# Reading an antibody interface on a MazG domain

The target is a Bacillales protein containing the putative catalytic core domain of the NTP pyrophosphohydrolase MazG. Its site consists of helices and a connecting loop, with nonpolar patches beside an acidic stretch.

Target sequence: MHQVNKAVFEERERQNEKWGRQKHSYLRWYTILGEEVGEVAEALQQDMVNAKSTDADDLYKELIQVAAVASAFAEQVKSESKR

Starting antibody Fv: VH: EVQLVQSGPELKKPGASVKVSCKASGYSFTRSLMNWVRQAPGQGLEWMGWILVNNRKTTYADDFKGRFVFSLDTSVSTAYLQISSLKAEDTAVYYCERYARPDNWGQGTLVTVSS VL: DIQVTQSPSSLSASVGDRVTITCITSTDIGYLLNWYQQKPGKVPKLLISGADNLQPGVPSRFSGSGSGTDFTLTISSLQPEDVATYYCLQDASDPFTFGQGTKVEIK

Predicted structure:
């Protein structure tokens, strides 16, 4: 658990460096999240179709990105409920 | 690399129909949302509405309810704008726009309606 | 529907001038206002999201501020390549609403 949560934390920091402190409509957050989930689906399909030693690293990285986006979205939702 | 490639310019007569295509690549189309934006010659940007790809749910701005229809072909990652019963005032550039991070715009499609 | 009133509709300024463009919304939209740049003959480009978040690759002379109903785009030192029409967009509520645009020219 801690190792994976640390990876999510580090991905959050990387995204903040690239995109700044993100503020989006909830609809835009939804589409950002949905596109990342789509990347997970592509990673799963590629592994099954090609039957190659596509390492778990690709799937893991996509899952970390999904978690990071959801974390950032949740942080915004929480900050807007606390005035 | 994200790309939105739109179909070429159209010259139509009043009363005809037109279908503008917007082919997406470089991202997961199936869980995305596409905006459509109109710009009449010399005028500002006008938001037309959006389509959510995963369930084809649409929203249209009031001026675009009726003759304007958004649709999709997910097998070729393409969004469409169809305009029926064309009028001279429909003459404009029509953009598709990826509503995500970052934004991406198609190159625009000029639709000209003249008798 | 949320009305967005953008001002001025056009302006002309010298290179190096500070330029300010304003959008006022008919209701409180929090910070959900975005700024776009459209250079002549080009497609629009997002400059600022969420009132003040500068997009990657956008020069630091651009900044945004405001919340609630009053929003401002500032160009601290106008450059020749900043000749464009600027639009704000609220995406807080359907239907999304553009301001009418501000055409910026060099004297």
């Amino acid at each position: 658990m801690h190792q994976v949560n640390k990876a999510v934390f580090e991905e959050r920091e990387r995204q903040n460096e690239k995109w700044g402190r993100q503020k989006h409509s909830y609809l835009r957050w939804y589409t950002i999240l949905g596109e990342e989930v789509g990347e997970v689906a592509e990673a799963l399909q590629q592994d099954m179709v090609n039957a190659k030693s596509t390492d778990a690293d690709d799937l893991y990285k996509e899952l970390i990105q999904v978690a990071a986006v959801a974390s950032a979205f949740a942080e915004q939702v929480k900050s807007e409920s606390k005035r | 690399e994200v790309q939105l490639v739109q179909s070429g310019p159209e010259l139509k007569k009043p009363g005809a129909s037109v279908k503008v295509s917007c082919k997406a690549s470089g991202y997961s189309f199936t869980r995305s949302l596409m905006n459509w934006v109109r710009q009449a010659p010399g005028q500002g940007l006008e938001w037309m509405g959006w389509i959510l790809v995963n369930n084809r749910k649409t929203t249209y701005a009031d001026d675009f309810k009726g003759r304007f229809v958004f649709s999709l072909d997910t097998s070729v990652s393409t969004a469409y704008l169809q305009i029926s019963s064309l009028k001279a005032e429909d003459t404009a550039v029509y953009y598709c726009e990826r509503y995500a991070r970052p934004d991406n715009w198609g190159q625009g499609t000029l639709v000209t309606v003249s008798s | 529907d949320i009305q967005v009133t953008q001002s001025p509709s056009s302006l002309s300024a010298s290179v190096g001038d500070r330029v300010t463009i304003t959008c006022i919304t008919s209701t409180d939209i929090g910070y959900l206002l975005n700024w776009y740049q459209q250079k002549p003959g080009k497609v629009p480009k997002l400059l600022i999201s969420g009132a003040d978040n500068l997009q990657p690759g956008v020069p630091s002379r651009f900044s945004g501020s405001g919340s609630g109903t009053d929003f401002t785009l500032t160009i601290s030192s106008l450059q020749p390549e900043d000749v464009a029409t600027y639009y704000c967009l609220q995406d807080a509520s359907d239907p999304f609403t553009f301001g009418q645009g501000t055409k910026v020219e060099i004297k």

Numbering runs sequentially along each chain. All structures and binding effects come from computational prediction, not measurement. Each candidate is made from, and compared with, the reference, the best design so far.

## The heavy-chain loops along the helix

Does predicted binding rise after heavy-chain S to Q at position 28? No, it falls. In CDR-H1, serine rests against target G38. The longer glutamine cannot be placed reliably, leaving the cause unclear.

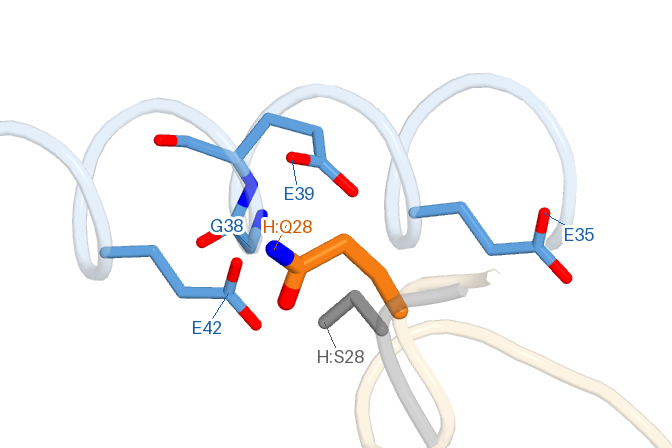
Heavy-chain S28Q, overlaid on the earlier pose, near target G38 and E42, with the old side chain gray, the new orange and target residues blue. Only one of the repeated predictions is pictured each time, with dashes for its possible hydrogen bonds; only those that persist from model to model count as bonds in the text.

Would a candidate with heavy-chain L to G at position 33, R to Q at 98 and R to Q at 101 be preferred? No, the reference is predicted to bind far better. The leucine covers target L27 and T31. In CDR-H3, R98 pairs with target E35, while R101 meets target W19, Q22 and I32. The new pose is uncertain, but losing both packing and positive charge plausibly hurts.

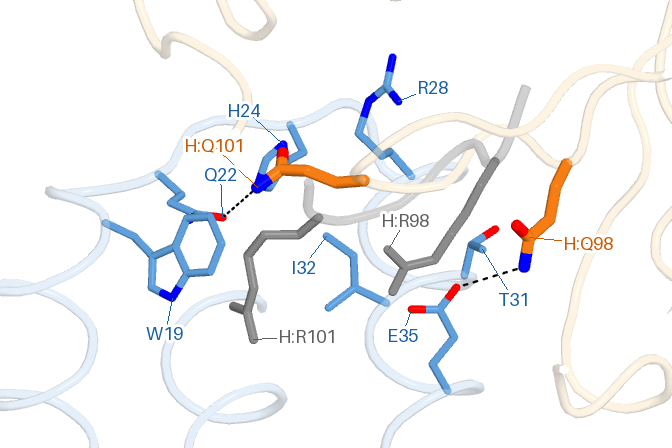
Heavy-chain R101Q and R98Q near target W19, Q22, I32 and E35.

Would heavy-chain R to Y at position 31 and Y to F at 99, with light-chain Y to H at 31, strengthen the grip? No, predicted binding stays roughly level. The new tyrosine keeps arginine's contacts with target G34 and V37. Phenylalanine preserves packing against target L27 and R28 but drops a hydrogen bond to target S25, which light-chain D91 picks up. Histidine trades bonds to target Q76 and E80 for one to K23, whose salt bridge to light-chain D52 disappears. These exchanges may cancel.

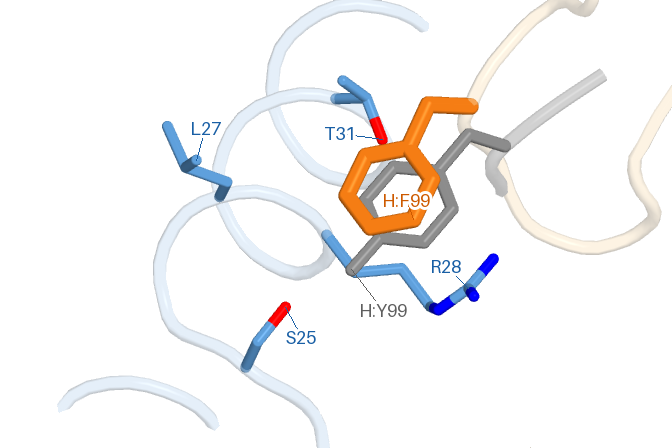
Heavy-chain Y99F near target S25, L27, R28 and T31.

What is the verdict on heavy-chain L to T at position 33 and Y to Q at 99, with light-chain G to Q at 50? Unfavorable: much weaker predicted binding. Both original heavy-chain residues cover target L27, and the glycine's backbone bonds to target K23. No dependable pose emerges, but polar replacements may cover the leucine poorly.

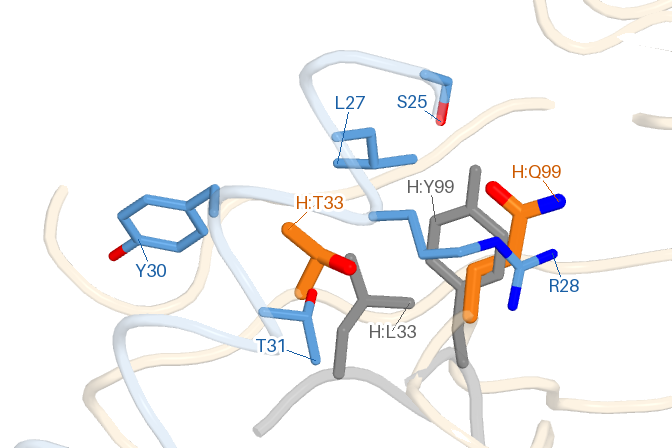
Heavy-chain Y99Q and L33T near target L27, R28 and T31.

## Around the target's tryptophan and neighboring helix

Consider heavy-chain L to N at position 33, with light-chain N to W at 53 and P to E at 56. Do they raise, lower or preserve binding? They lower it sharply in the prediction. In CDR-L2, N53 bonds to the backbone of target W19, and P56 lies against that residue. The new contacts are unresolved, though giving up nonpolar leucine and proline may be costly.

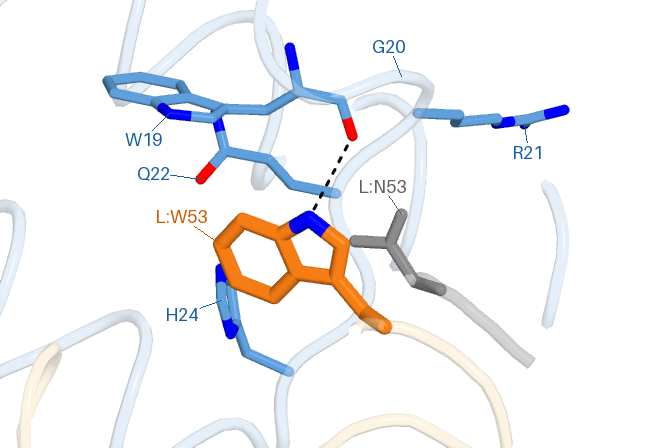
Light-chain N53W near target W19, G20 and R21.

Is affinity lost or gained with heavy-chain S to T at position 28, Y to E at 99 and P to E at 102? Much predicted affinity is lost. The originals touch target G38, L27 and W19, respectively. The pose is doubtful, but glutamates would bring charge against nonpolar surfaces.

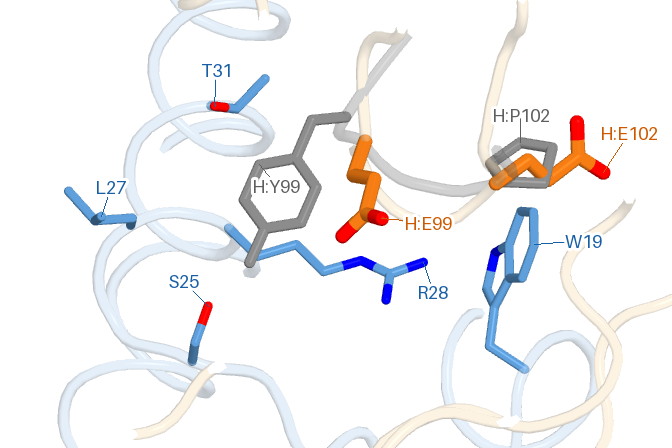
Heavy-chain Y99E and P102E near target W19, L27 and R28.

Does binding rise after heavy-chain Y to D at position 27, with light-chain N to I at 34 and D to H at 52? No, it is predicted to fall steeply. The tyrosine leans on target E35, the asparagine grazes target R28, and the aspartate pairs with target K23. With no trustworthy pose, repulsion near E35 and a lost salt bridge remain guesses.

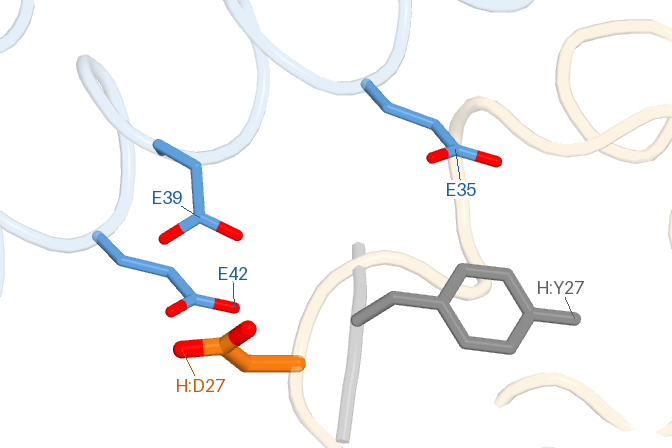
Heavy-chain Y27D, overlaid on the earlier pose, near target E35, E39 and E42.

Would heavy-chain S to Y at position 32, R to H at 98 and Y to Q at 99 be preferred? No, the prediction strongly favors the reference. There, S32 skims target E35, R98 pairs with it, and Y99 covers target L27. The candidate's placement is unsettled, but mostly neutral histidine is a doubtful substitute for arginine, and the aromatic ring at 99 is gone.

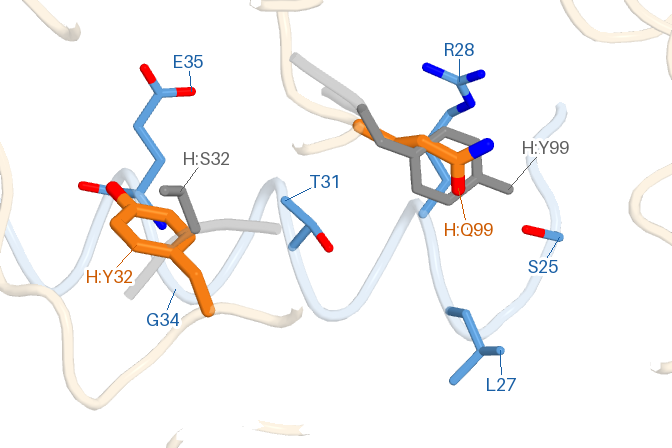
Heavy-chain Y99Q and S32Y near target L27, R28 and E35.

Would light-chain L to V at position 32, P to V at 56 and F to L at 96 tighten the grip? No, the modelled grip weakens. L32 meets target H24 and S25, P56 meets target W19, and F96 brushes target L27. All stay nonpolar, so shape may matter, although the new geometry is uncertain.

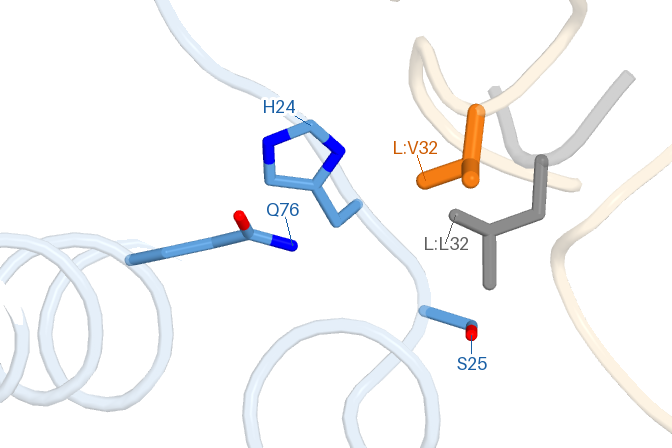
Light-chain L32V near target H24, S25 and Q76.

## CDR-H1, CDR-H3 and the acidic stretch

What is the verdict on heavy-chain R to N at position 31? Favorable: stronger predicted binding, making this the reference. Arginine touches target G34 and V37, whereas the shorter, neutral asparagine touches only G34. The contacts do not explain the gain.

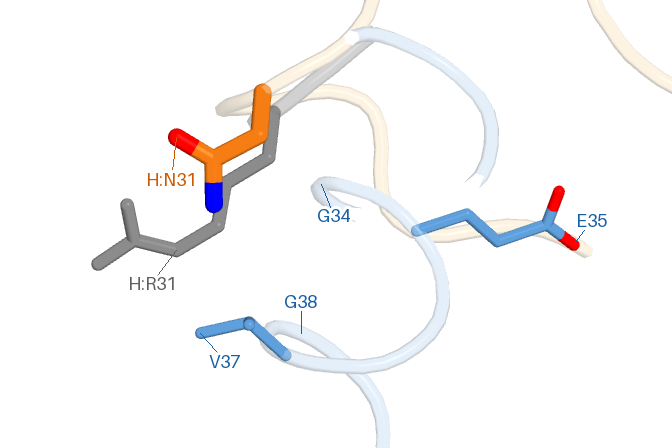
Heavy-chain R31N near target G34 and V37.

Consider heavy-chain Y to K at position 99 and R to Y at 101, with light-chain Y to H at 31. How does binding respond? It drops greatly in the prediction. The originals engage target L27 and R28, W19 and Q22, and Q76 and E80, respectively. The pose is unreliable, but lysine would put positive charge beside target R28.

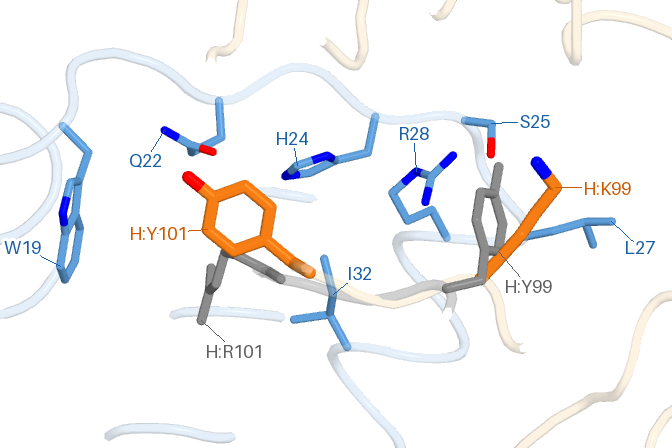
Heavy-chain R101Y and Y99K near target W19, Q22, L27 and R28.

Is affinity lost or gained with heavy-chain S to Q at position 28, A to N at 100 and P to A at 102? Predicted affinity is gained, and all three substitutions carry forward. Where serine touches only target G38, glutamine also reaches E35 and E39 and hydrogen-bonds to E42. Asparagine keeps alanine's backbone bond to target R28, adding contact with I32 and a bond to E35. A102 still meets target W19, and heavy-chain R101 gains links to target Q15 and E36.

Amides can donate hydrogen bonds to glutamates, which may explain the gain. Yet Q28 alone hurt the starting design, so context appears to matter and no single substitution earns the credit.

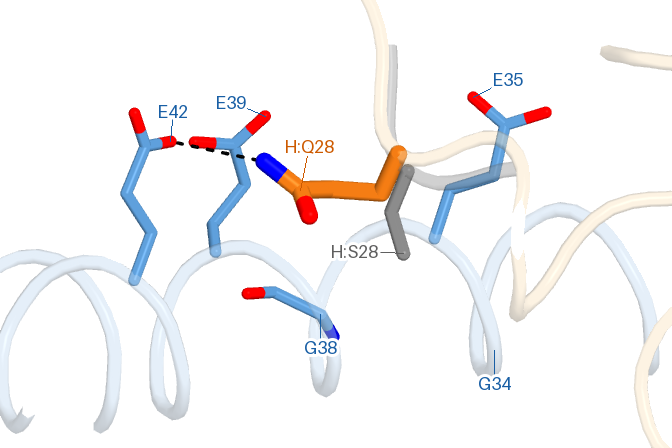
Heavy-chain S28Q near target E35, G38, E39 and E42.

Does binding rise after heavy-chain Q to R at position 28, W to I at 50 and Y to F at 99? No, predicted binding falls sharply. Arginine bonds to the backbone of target G38 and touches E42 without forming a salt bridge, giving up glutamine's contacts with E35 and E39. Isoleucine scarcely reaches target L27, which tryptophan covers. Phenylalanine again loses the bond to target S25, but it was tolerated in an earlier combination, so suspicion falls more on the other two.

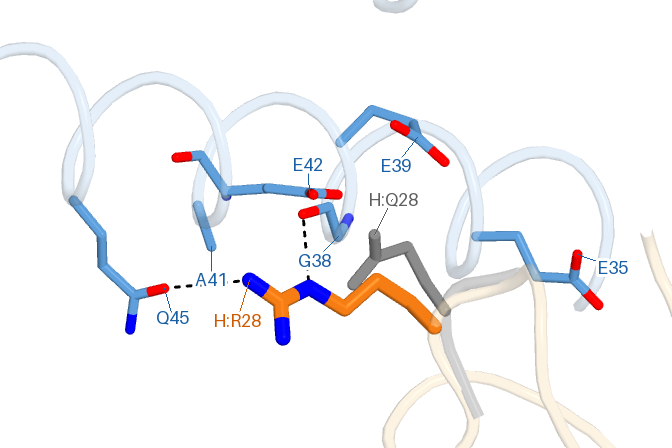
Heavy-chain Q28R near target G38, E39 and E42.

Would heavy-chain V to I at position 53 be preferred? No, neither design is predicted to bind better. Neither side chain makes lasting target contact from this CDR-H2 position, so the extra carbon probably matters little.

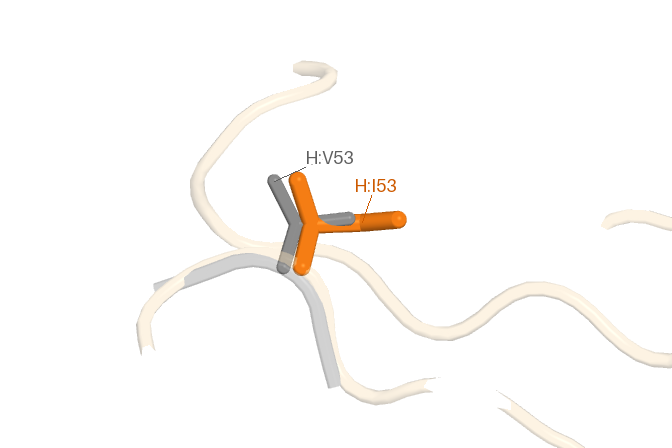
Heavy-chain V53I, with no target residue close enough to draw.

Would heavy-chain N to Y at position 31, N to S at 100 and R to P at 101 strengthen the grip? No, the predicted grip is far weaker. N31 touches target G34, N100 bonds to target E35, and R101 links target Q15, W19 and E36. The new arrangement is unclear, but proline lacks arginine's reach and charge and may distort the loop.

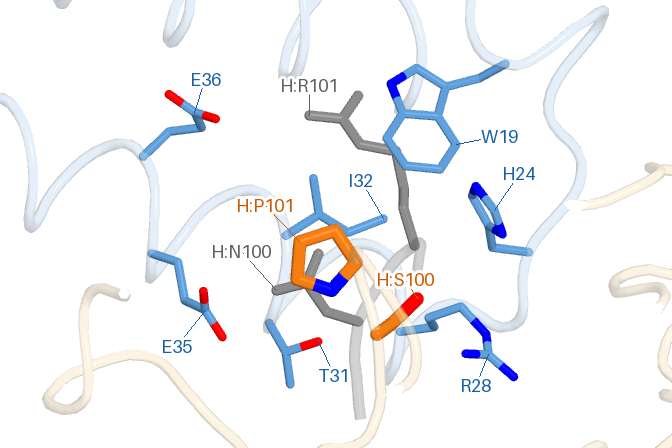
Heavy-chain R101P and N100S, overlaid on the earlier pose, near target W19, E35 and E36.

What is the verdict on heavy-chain R to V at position 98? Unfavorable: weaker predicted binding. Valine loses the salt bridge to target E35 and makes no stable contact. Heavy-chain Y27, S32 and N100 also lose their hold on E35, despite new backbone bonds nearby. The arginine appears to organize this cluster.

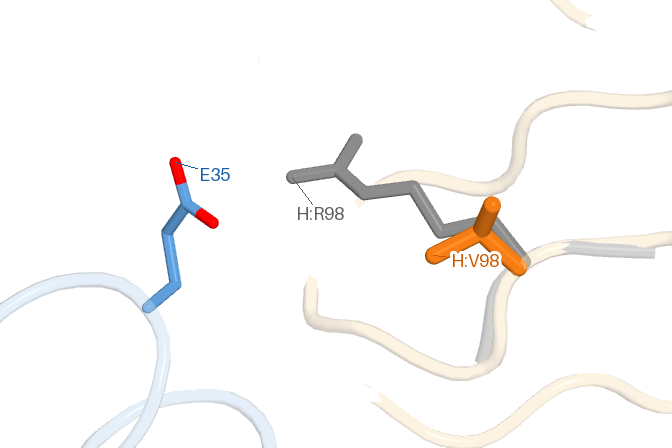
Heavy-chain R98V near target E35.

## The margins of the interface

Consider heavy-chain M to I at position 34. Does it raise, lower or preserve binding? It preserves predicted binding, and the reference stays. Neither residue consistently touches the target. Heavy-chain R101 loses its salt bridge to target E36, suggesting that this pairing is dispensable.

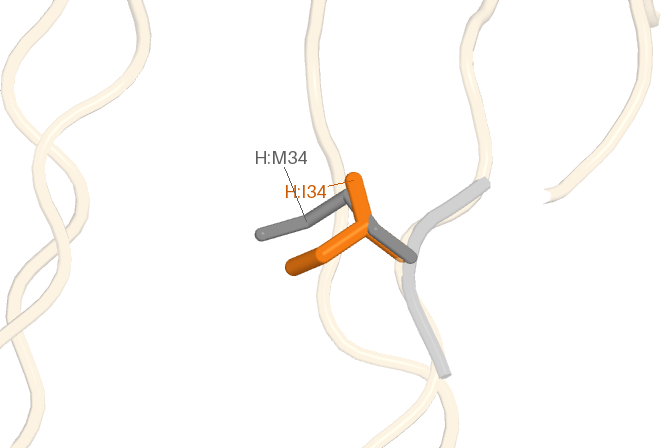
Heavy-chain M34I, with no target residue close enough to draw.

Is affinity lost or gained with heavy-chain N to I at position 55, plus light-chain Q to L at 55 and D to E at 94? Predicted affinity is gained, and all three are kept. Leucine settles against target W19, which glutamine only grazes. Glutamate newly brushes target L27, while heavy-chain position 55 stays out of contact. Polar links to target R21, Y30 and E36 disappear. Better nonpolar cover of W19 may outweigh them, though that substitution is never isolated.

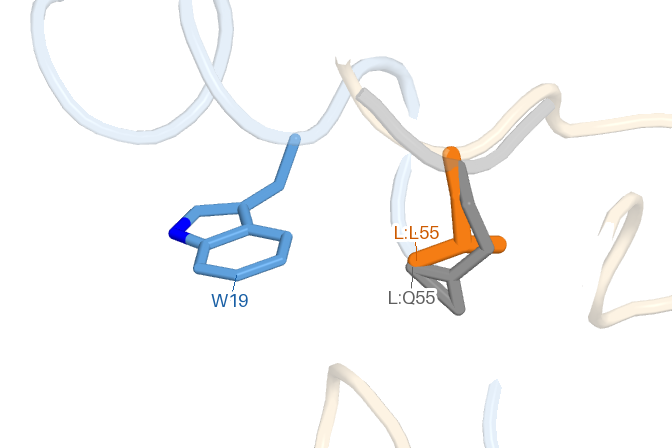
Light-chain Q55L near target W19.

## What the target wants from a binder

That last candidate is the best overall, with far stronger predicted binding than the start and a moderately confident modelled interface.

Final antibody Fv: VH: EVQLVQSGPELKKPGASVKVSCKASGYQFTNSLMNWVRQAPGQGLEWMGWILVNIRKTTYADDFKGRFVFSLDTSVSTAYLQISSLKAEDTAVYYCERYNRADNWGQGTLVTVSS VL: DIQVTQSPSSLSASVGDRVTITCITSTDIGYLLNWYQQKPGKVPKLLISGADNLLPGVPSRFSGSGSGTDFTLTISSLQPEDVATYYCLQDASEPFTFGQGTKVEIK

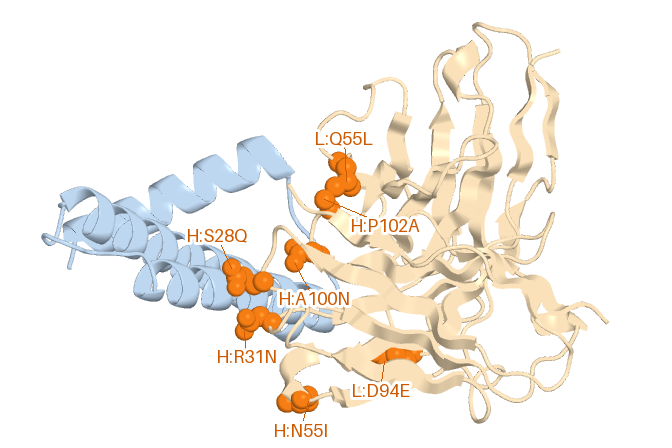
The final complex, with the target pale blue, the binder pale orange and side chains that differ from the start as orange spheres.

Along the acidic helix, the predictions favor arginine at heavy-chain 98 for target E35 and asparagine at heavy-chain 31 beside target G34. Amides at heavy-chain 28 and 100 suit target E42 and E35, but are supported only in combination.

Around target L27, they favor large nonpolar or aromatic side chains at heavy-chain 33, 50 and 99. Around target W19, they favor the long arginine at heavy-chain 101 and nonpolar residues at heavy-chain 102 and light-chain 55 and 56. Light-chain aspartates 52 and 91 complement target K23 and R28.

Avoid removing heavy-chain R98 or assuming that any added arginine will pair with a nearby glutamate. The predictions also disfavor candidates that shrink the cover over target L27 or put acids against target W19, although that evidence comes from combined substitutions, mostly with uncertain poses.